Designing a minibinder against a Chloroflexota nucleotidyltransferase domain

The target was a nucleotidyltransferase domain-containing protein from a Chloroflexota bacterium.

Target sequence: MAGKVIEIADPILAEIVRRLVDEFRPERIYLFGSRARGDATPDSDYDVLIVLDEPVERSYRYEQRASGVLWGIRWPVDVRVMSRDVFERKLSVVASLPATIGREGNLLYAA

Starting binder: SVDDEIDRLYEIINKIFDELEEKIEDDPDIVDEAHQMYSNAVKELTRMQRERAELEEPSEEQDRRDRERLKRLLELVEKRKKELIEEYKELQ

Co-folded model of the target and the binder:
């Protein structure tokens, strides 16, 4: 494995990451939302951001691919996708997802 | 079975979303709303799968409730598709 999965104790999250890495070979995957903040309930969705080392012109197509790859895990997952360039550019935008991840997100995988 | 019906509705929702995207693909705000609709629908189906998997054996009453839930989800998705197409036309 060329990248490194950060230590993940949650077996559902670990399987989500494994499938997403296999499908996308991403630069990074972040956890965000309630599970990253630590205020999740046992029933909370998983919220993940995939950062790719390529342009992402139609992010919804990547998100549909992710849905197909994760179909069968039987747990709701919100997958977002963006390029590294977009992620880095938006870090300075206070209300953006990248900025929010910078404050409270968790890194799950790095190539 | 109801589990098969869930899988089938997932495929139908993918087709509905593909058709919607073709009609609105050049408006990023409407595309984002369509994707939110898609994500919500897929998450609802996945919740149903999880709830059913937690049962040792779903009863006939559970199956009836789940089929009604599937019917309402399809109706909601079709309604949102129409609303988004109309919203797109209004912005043109």
């Amino acid at each position: 494995m060329a990248g490194k999965v950060i230590e993940i104790a949650d077996p559902i999250l670990a399987e989500i990451v494994r499938r997403l890495v296999d499908e996308f070979r991403p630069e990074r995957i972040y956890l965000f939302g309630s599970r990253a903040r630590g205020d999740a309930t046992p029933d909370s969705d998983y919220d993940v951001l995939i950062v790719l080392d390529e342009p992402v012109e139609r992010s919804y197509r990547y998100e549909q691919r992710a849905s197909g790859v994760l179909w069968g895990i039987r747990w709701p997952v919100d997958v977002r996708v963006m390029s590294r360039d977009v992620f880095e550019r938006k870090l300075s935008v206070v209300a953006s997802l990248p900025a929010t991840i910078g404050r409270e997100g968790n890194l799950l995988y790095a190539a | 079975s109801v589990d098969d019906e869930i899988d089938r509705l997932y495929e139908i929702i993918n087709k509905i979303f593909d058709e919607l995207e073709e009609k609105i693909e050049d408006d990023p705000d409407i595309v984002d709303e369509a994707h939110q609709m898609y994500s919500n629908a897929v998450k609802e189906l996945t919740r149903m799968q999880r709830e059913r998997a937690e049962l040792e054996e779903p009863s006939e009453e559970q199956d009836r409730r789940d089929r009604e839930r599937l019917k309402r989800l399809l109706e909601l998705v079709e309604k949102r598709k129409k609303e988004l197409i109309e919203e797109y036309k209004e912005l043109q």

All structures and effects here were computed by modelling the complexes and comparing their interfaces, and none was measured.

1. The first candidate put arginine in place of the binder's Glu21, which rested against the target's Tyr60 from the first helix. Predicted affinity rose, and this became the parent for further substitutions. Arginine kept the Tyr60 contact but sat near the target's similarly charged Arg61, and binder His35 lost its hydrogen bond to target Glu63. These contacts did not explain the gain.

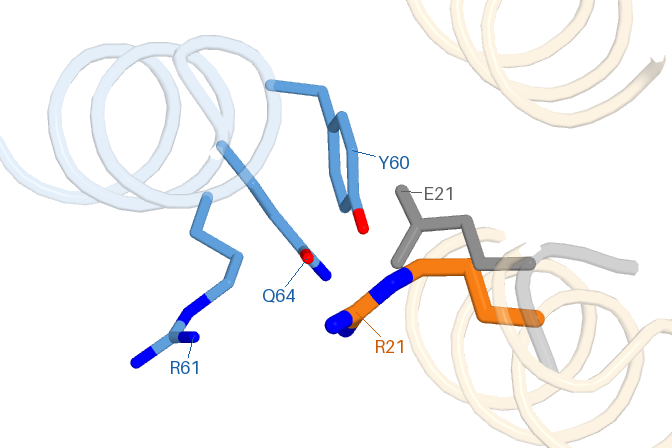
Arginine (orange) in place of binder Glu21 (gray), with the target's Tyr60, Arg61 and Gln64 in blue. In every panel, a dashed line is a polar contact in that particular model; the text counts only contacts that most of the models share.

2. Two substitutions came together in the second helix: leucine in place of Val42, which lay against target Trp71, and serine in place of Ala53, which grazed target Arg74. The modelled interaction got much weaker, and the pair was dropped. No reliable bound arrangement emerged. The larger leucine may have crowded Trp71, but neither substitution was tested alone.

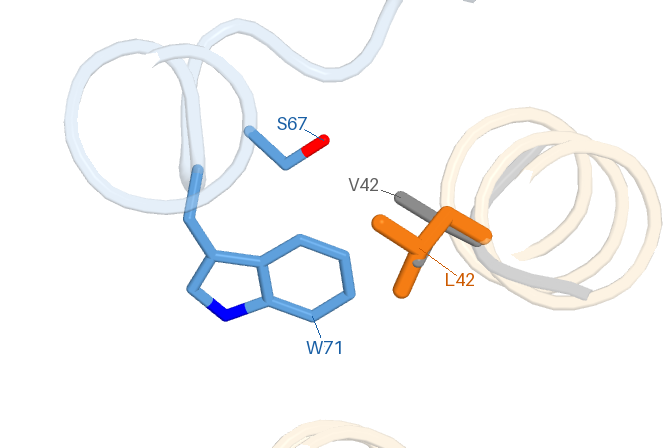
Leucine in place of Val42, overlaid on the parent's pose beside target Ser67 and Trp71.

3. Leucine went in place of Met48, a second-helix residue with no consistent target contact. Predicted affinity hardly moved, and the parent stayed. Leucine made no lasting contact either, so exchanging these hydrophobic side chains probably mattered little to the interface.

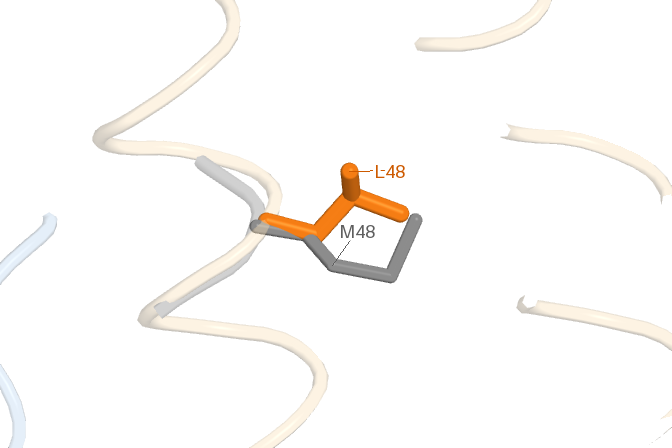
Leucine in place of Met48, with no target residue near enough to show.

4. This candidate had glutamine in place of Asp26, a loop residue hydrogen-bonded to target Tyr60, and leucine in place of Lys43, which formed a salt bridge with target Asp45 and touched Pro76 and Asp78. Predicted affinity fell, so neither was kept. Gln26 let go of the target, Leu43 retained only Pro76, and binder Glu54 came near the target's likewise negative Asp43. Losing either polar link could have been responsible.

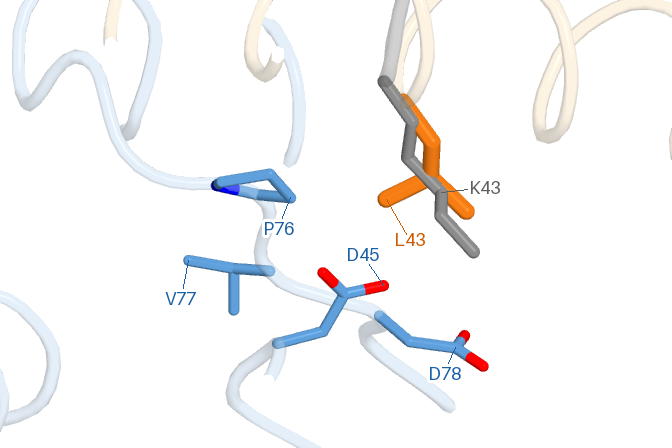
Leucine in place of Lys43, with target Asp45, Pro76, Val77 and Asp78.

5. Valine went in place of both Ile24, which had no regular partner on the target, and Thr46, which lay against target Trp75 and Pro76. The modelled interaction got stronger, and both substitutions were carried forward. Val24 stayed out of contact, while Val46 also reached the target's Trp71 and Arg74, and binder Tyr10 regained a hydrogen bond to target Ser67. Valine resembles threonine with a methyl for the hydroxyl and plausibly fitted better among these rings, though its contribution was not isolated.

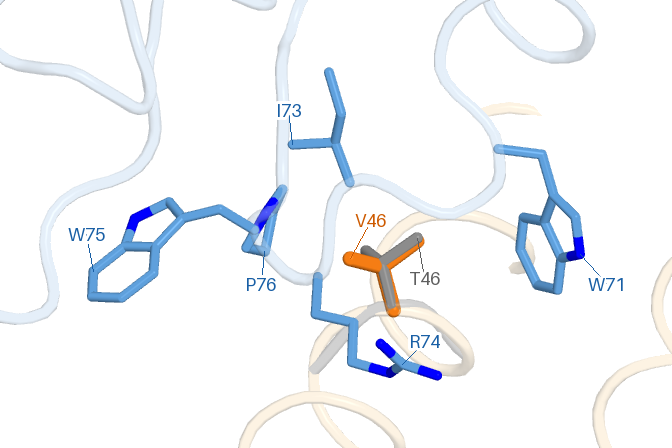
Valine in place of Thr46, among target Trp71, Ile73, Arg74, Trp75 and Pro76.

6. Next came glutamine in place of Arg47, which reached from the second helix to pair with target Asp45 and lean on Pro76. Predicted affinity fell sharply, and arginine stayed. The shorter, neutral glutamine lost the salt bridge and only brushed Pro76. Both losses probably mattered, and a new salt bridge from binder Arg50 to target Asp43 did not make up for them.

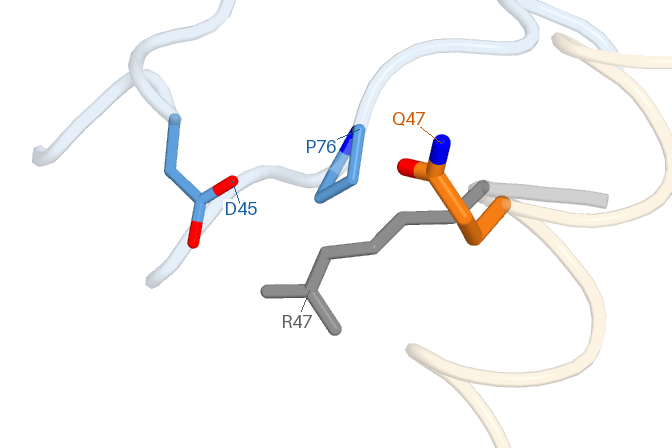
Glutamine in place of Arg47, near target Asp45 and Pro76.

7. In the first helix, glutamine was tried in place of Asn14, a hydrogen-bond partner of target Gln64. The result was a weaker modelled interaction, and the parent was retained. Glutamine bonded to the same residue, so the contacts offered no clear cause. Its extra methylene may have made that bond harder to form comfortably.

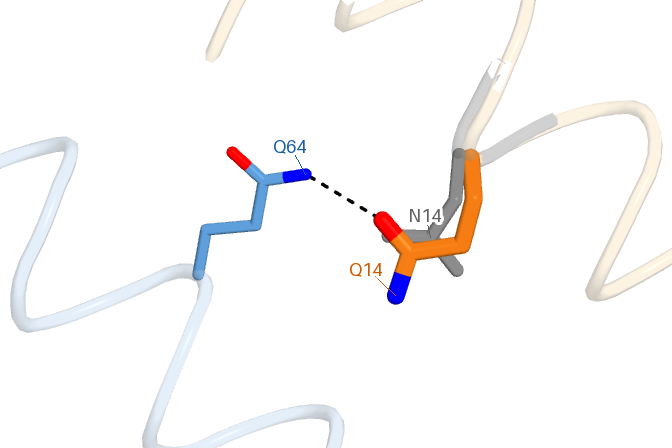
Glutamine in place of Asn14, beside target Gln64.

8. Aspartate went in place of Glu25, a binder loop residue that lay along target Arg58 and formed salt bridges with it and Arg61. Predicted affinity was essentially unchanged, and glutamate remained. Aspartate kept the Arg58 bridge, lost the one to Arg61 and hydrogen-bonded to target Tyr60. The trade appeared to be about even.

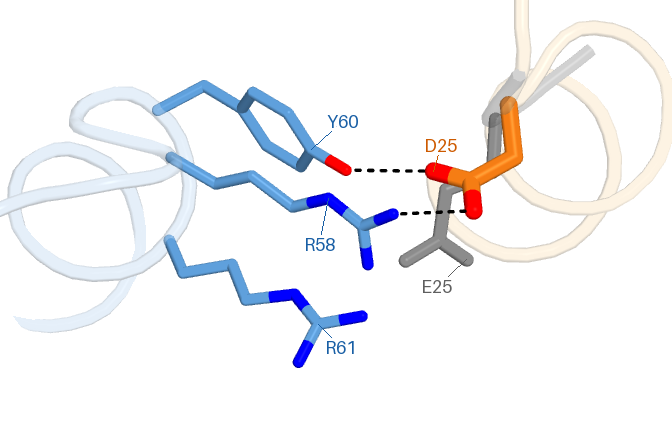
Aspartate in place of Glu25, with target Arg58, Tyr60 and Arg61.

9. This candidate combined methionine in place of Val42, by now only skimming target Ser67 and Trp71, with glutamate in place of Val46, nestled among target Trp71, Arg74, Trp75 and Pro76. The modelled interaction became far weaker, and both were discarded. Met42 made no stable contact, while Glu46 hydrogen-bonded to the backbone of Arg74 and Trp75. The binder's Tyr10 and Tyr38 lost their hydrogen bonds to the target. A charge among nonpolar rings, extra bulk at position 42, or both could have disturbed the fit.

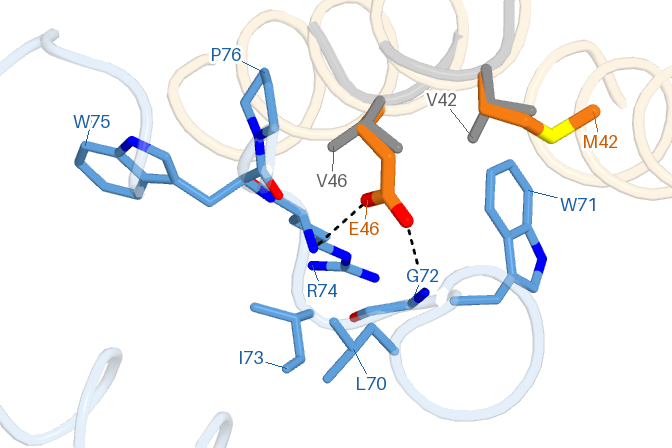
Glutamate in place of Val46 and methionine in place of Val42, along the target stretch from Leu70 to Pro76.

10. Leucine went in place of Tyr38, a second-helix residue that covered target Gln64 and Ser67 and hydrogen-bonded to the serine. A steep fall in predicted affinity left the parent standing. Leucine only grazed target Trp71, and other contacts shifted, with binder Arg47 coming off target Pro76 and binder Tyr10 losing its Ser67 bond. The large aromatic ring probably helped seat the whole binder.

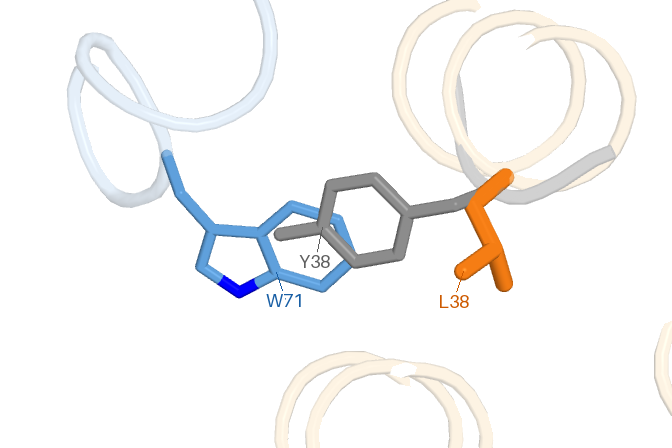
Leucine in place of Tyr38, with the parent overlaid on the new pose and target Trp71 shown.

11. Valine in place of Ile6 was paired with phenylalanine in place of Val31. The old residues touched target Trp71 and Tyr60, respectively. The modelled interaction weakened greatly, and the pair was set aside. Both new residues kept those partners, but the binder's His35, Tyr38 and Lys43 lost packing against target Glu63, Ser67 and Pro76. The bulky phenylalanine may have levered the second helix away, although the smaller residue at position 6 could also have contributed.

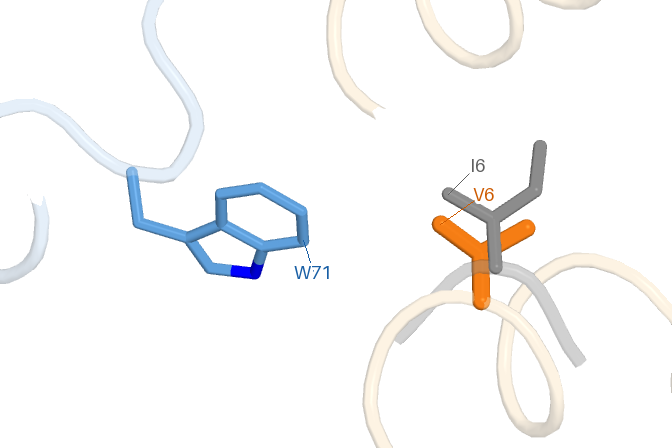
Valine in place of Ile6, next to target Trp71.

12. Glutamine went in place of Glu25, the salt-bridge partner of target Arg58 and Arg61, along with asparagine in place of Val42, which lightly touched target Ser67 and Trp71. Predicted affinity fell a long way, and neither was adopted. Gln25 lost both bridges. Asn42 hydrogen-bonded to Ser67, while binder Tyr10 and Tyr38 stopped doing so. The missing charge and the rearrangement around Ser67 were both plausible causes.

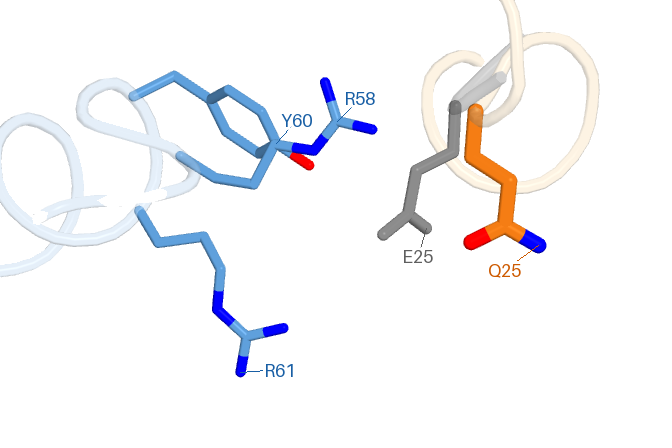
Glutamine in place of Glu25, with target Arg58, Tyr60 and Arg61.

13. Isoleucine was tried in place of Arg21, which lay against target Tyr60 and close to the positive Arg61. Predicted affinity rose, making this the new parent. Isoleucine held on to Tyr60, although binder Tyr38 lost its packing against target Ser67. A compact hydrophobic side chain probably served the aromatic contact while removing the repulsion from Arg61.

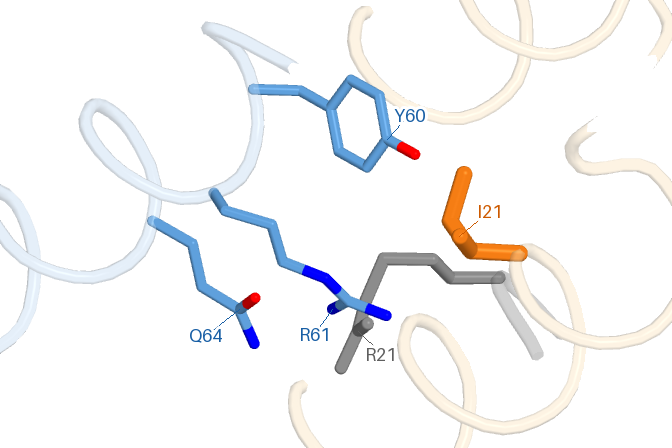
Isoleucine in place of Arg21, with target Tyr60, Arg61 and Gln64.

14. Methionine then went in place of Ile21, the same neighbour of target Tyr60. The modelled interaction got weaker, so isoleucine stayed. Methionine also touched Tyr60, and binder Glu25 even regained its salt bridge to target Arg61, leaving the loss unexplained by contacts. The stiffer, branched isoleucine may simply have cost less to hold in position.

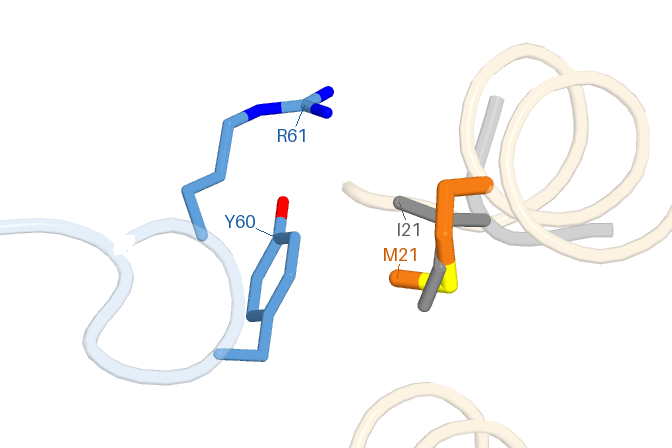
Methionine in place of Ile21, beside target Tyr60 and Arg61.

15. This candidate carried glutamine in place of Tyr10 and histidine in place of Arg47. The tyrosine had rested on target Trp71 and hydrogen-bonded to Ser67 and the Gly68 backbone, while the arginine had engaged target Asp45 and Pro76. Predicted affinity fell, and the parent was kept. The new residues preserved the Trp71 and Pro76 packing but none of those polar links. The lost salt bridge was a likely contributor, given candidate 6, though the missing tyrosine ring may also have counted.

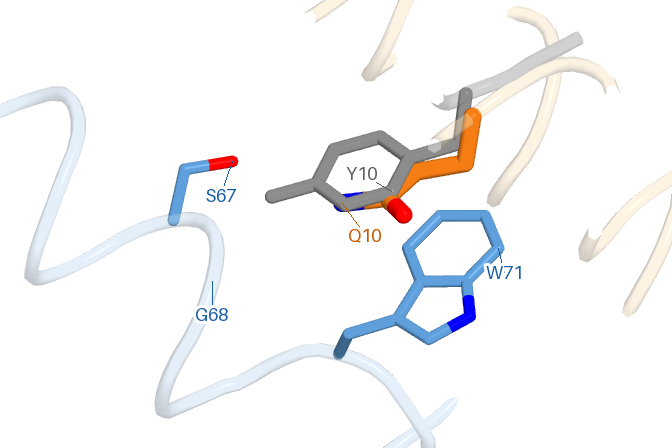
Glutamine in place of Tyr10, with target Ser67, Gly68 and Trp71.

16. Glutamine went in place of Val46, which contacted target Trp71, Arg74, Trp75 and Pro76. The modelled interaction held about level, and valine remained. Glutamine kept all but Arg74 and added a hydrogen bond to the backbone of target Val77, while binder Tyr10 and Tyr38 lost their bonds to target Ser67. Gains and losses seemed to cancel, suggesting that a neutral polar residue could work here if it preserved the packing.

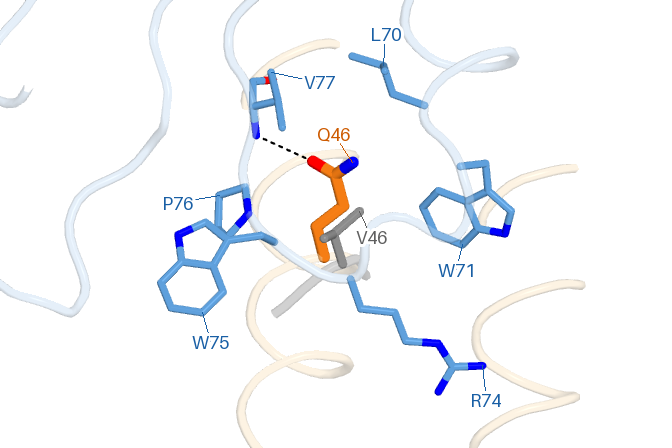
Glutamine in place of Val46, among target Trp71, Arg74, Trp75, Pro76 and Val77.

17. Farther along the second helix, aspartate went in place of Gln49, which leaned on target Trp71 and Arg74. There was no appreciable change in predicted affinity, and the substitution was not kept. Aspartate formed a salt bridge with Arg74 but gave up Trp71. The charge pair apparently repaid only what the shorter side chain lost.

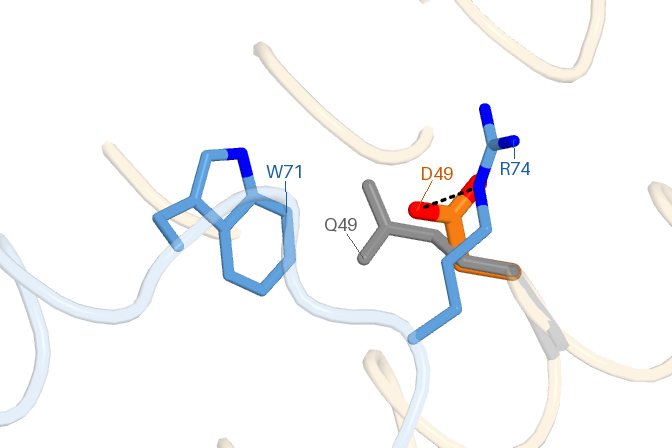
Aspartate in place of Gln49, near target Trp71 and Arg74.

18. Phenylalanine was tried in place of Tyr10, which touched target Trp71 and hydrogen-bonded to Ser67 and the Gly68 backbone. Predicted affinity stayed much the same, and tyrosine was retained. With no hydroxyl, phenylalanine made neither bond but packed against all three residues. Binder Tyr38 also lost its Ser67 bond. Ring packing thus seemed able to stand in for these hydrogen bonds.

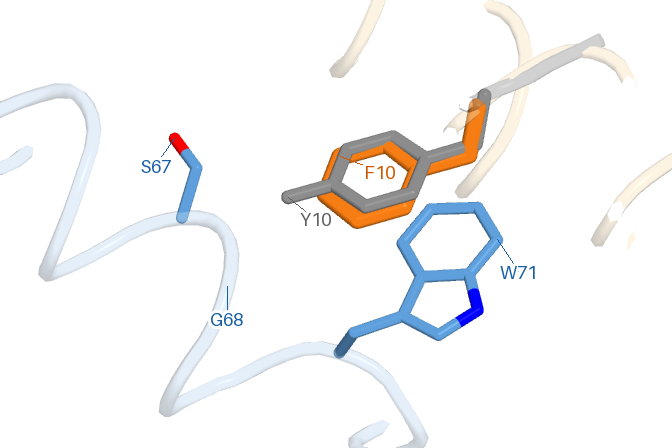
Phenylalanine in place of Tyr10, beside target Ser67, Gly68 and Trp71.

19. Proline went in place of Tyr10, the first-helix partner of target Ser67, Gly68 and Trp71. The modelled interaction weakened, and the parent stood. Proline touched only Trp71, and binder Tyr38 again lost its Ser67 bond. Proline lacks both an aromatic ring and the backbone hydrogen that helices use for bonding, so reduced coverage or helix strain probably caused the loss.

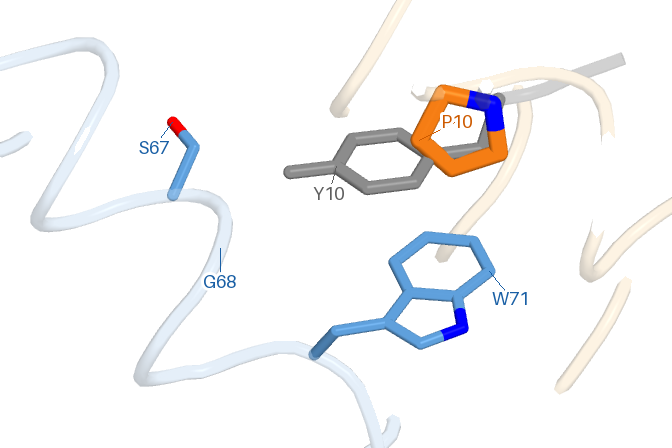
Proline in place of Tyr10, with target Ser67, Gly68 and Trp71.

The best design was candidate 13, with isoleucine in place of the original Glu21 and valine in place of both Ile24 and Thr46. Its predicted affinity was far higher than that of the starting binder, and its interface was modelled with confidence.

Final binder: SVDDEIDRLYEIINKIFDELIEKVEDDPDIVDEAHQMYSNAVKELVRMQRERAELEEPSEEQDRRDRERLKRLLELVEKRKKELIEEYKELQ

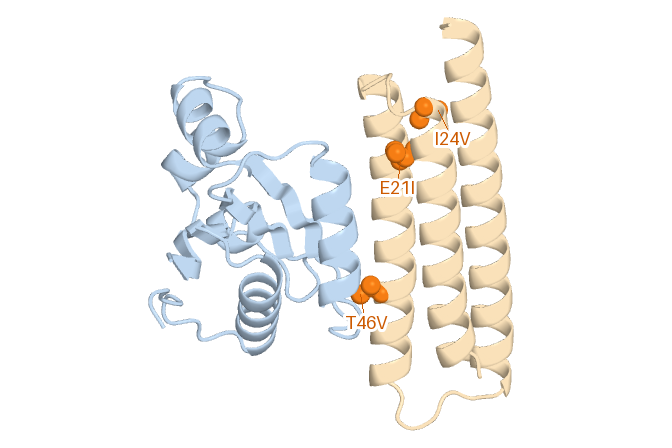
The whole final complex, with the target in pale blue, the binder in pale orange and the side chains that differ from the start as orange spheres.

Overall, the predictions favored a binder that covered two aromatic patches on the target. Around target Tyr60 sat the binder's Phe17, Ile21, Val31 and His35, with a branched hydrophobic residue doing best among those tried at position 21. Target Trp71 was met by the binder's Ile6, Tyr10, Leu45, Val46 and Gln49. Position 10 did best with an aromatic ring, hydroxyl optional, and position 46 accepted valine or glutamine, both of which spanned target Trp71, Trp75 and Pro76.

Between the patches, the models preferred tyrosine at binder position 38 and the short amide of Asn14, both contacting target Gln64. They also favored complementary charges, most clearly binder Arg47 facing target Asp45. Evidence for binder Lys43, and for an acid at position 25 facing target Arg58, was less direct because those charges were removed only in paired substitutions.

The predictions argued against neutral glutamine at binder position 47, leucine at 38, a longer amide at 14 and proline at 10. Every candidate that replaced Val42 fared far worse, as did the one that enlarged Val31, so keeping valine at both looked prudent, though each of those candidates carried a second substitution.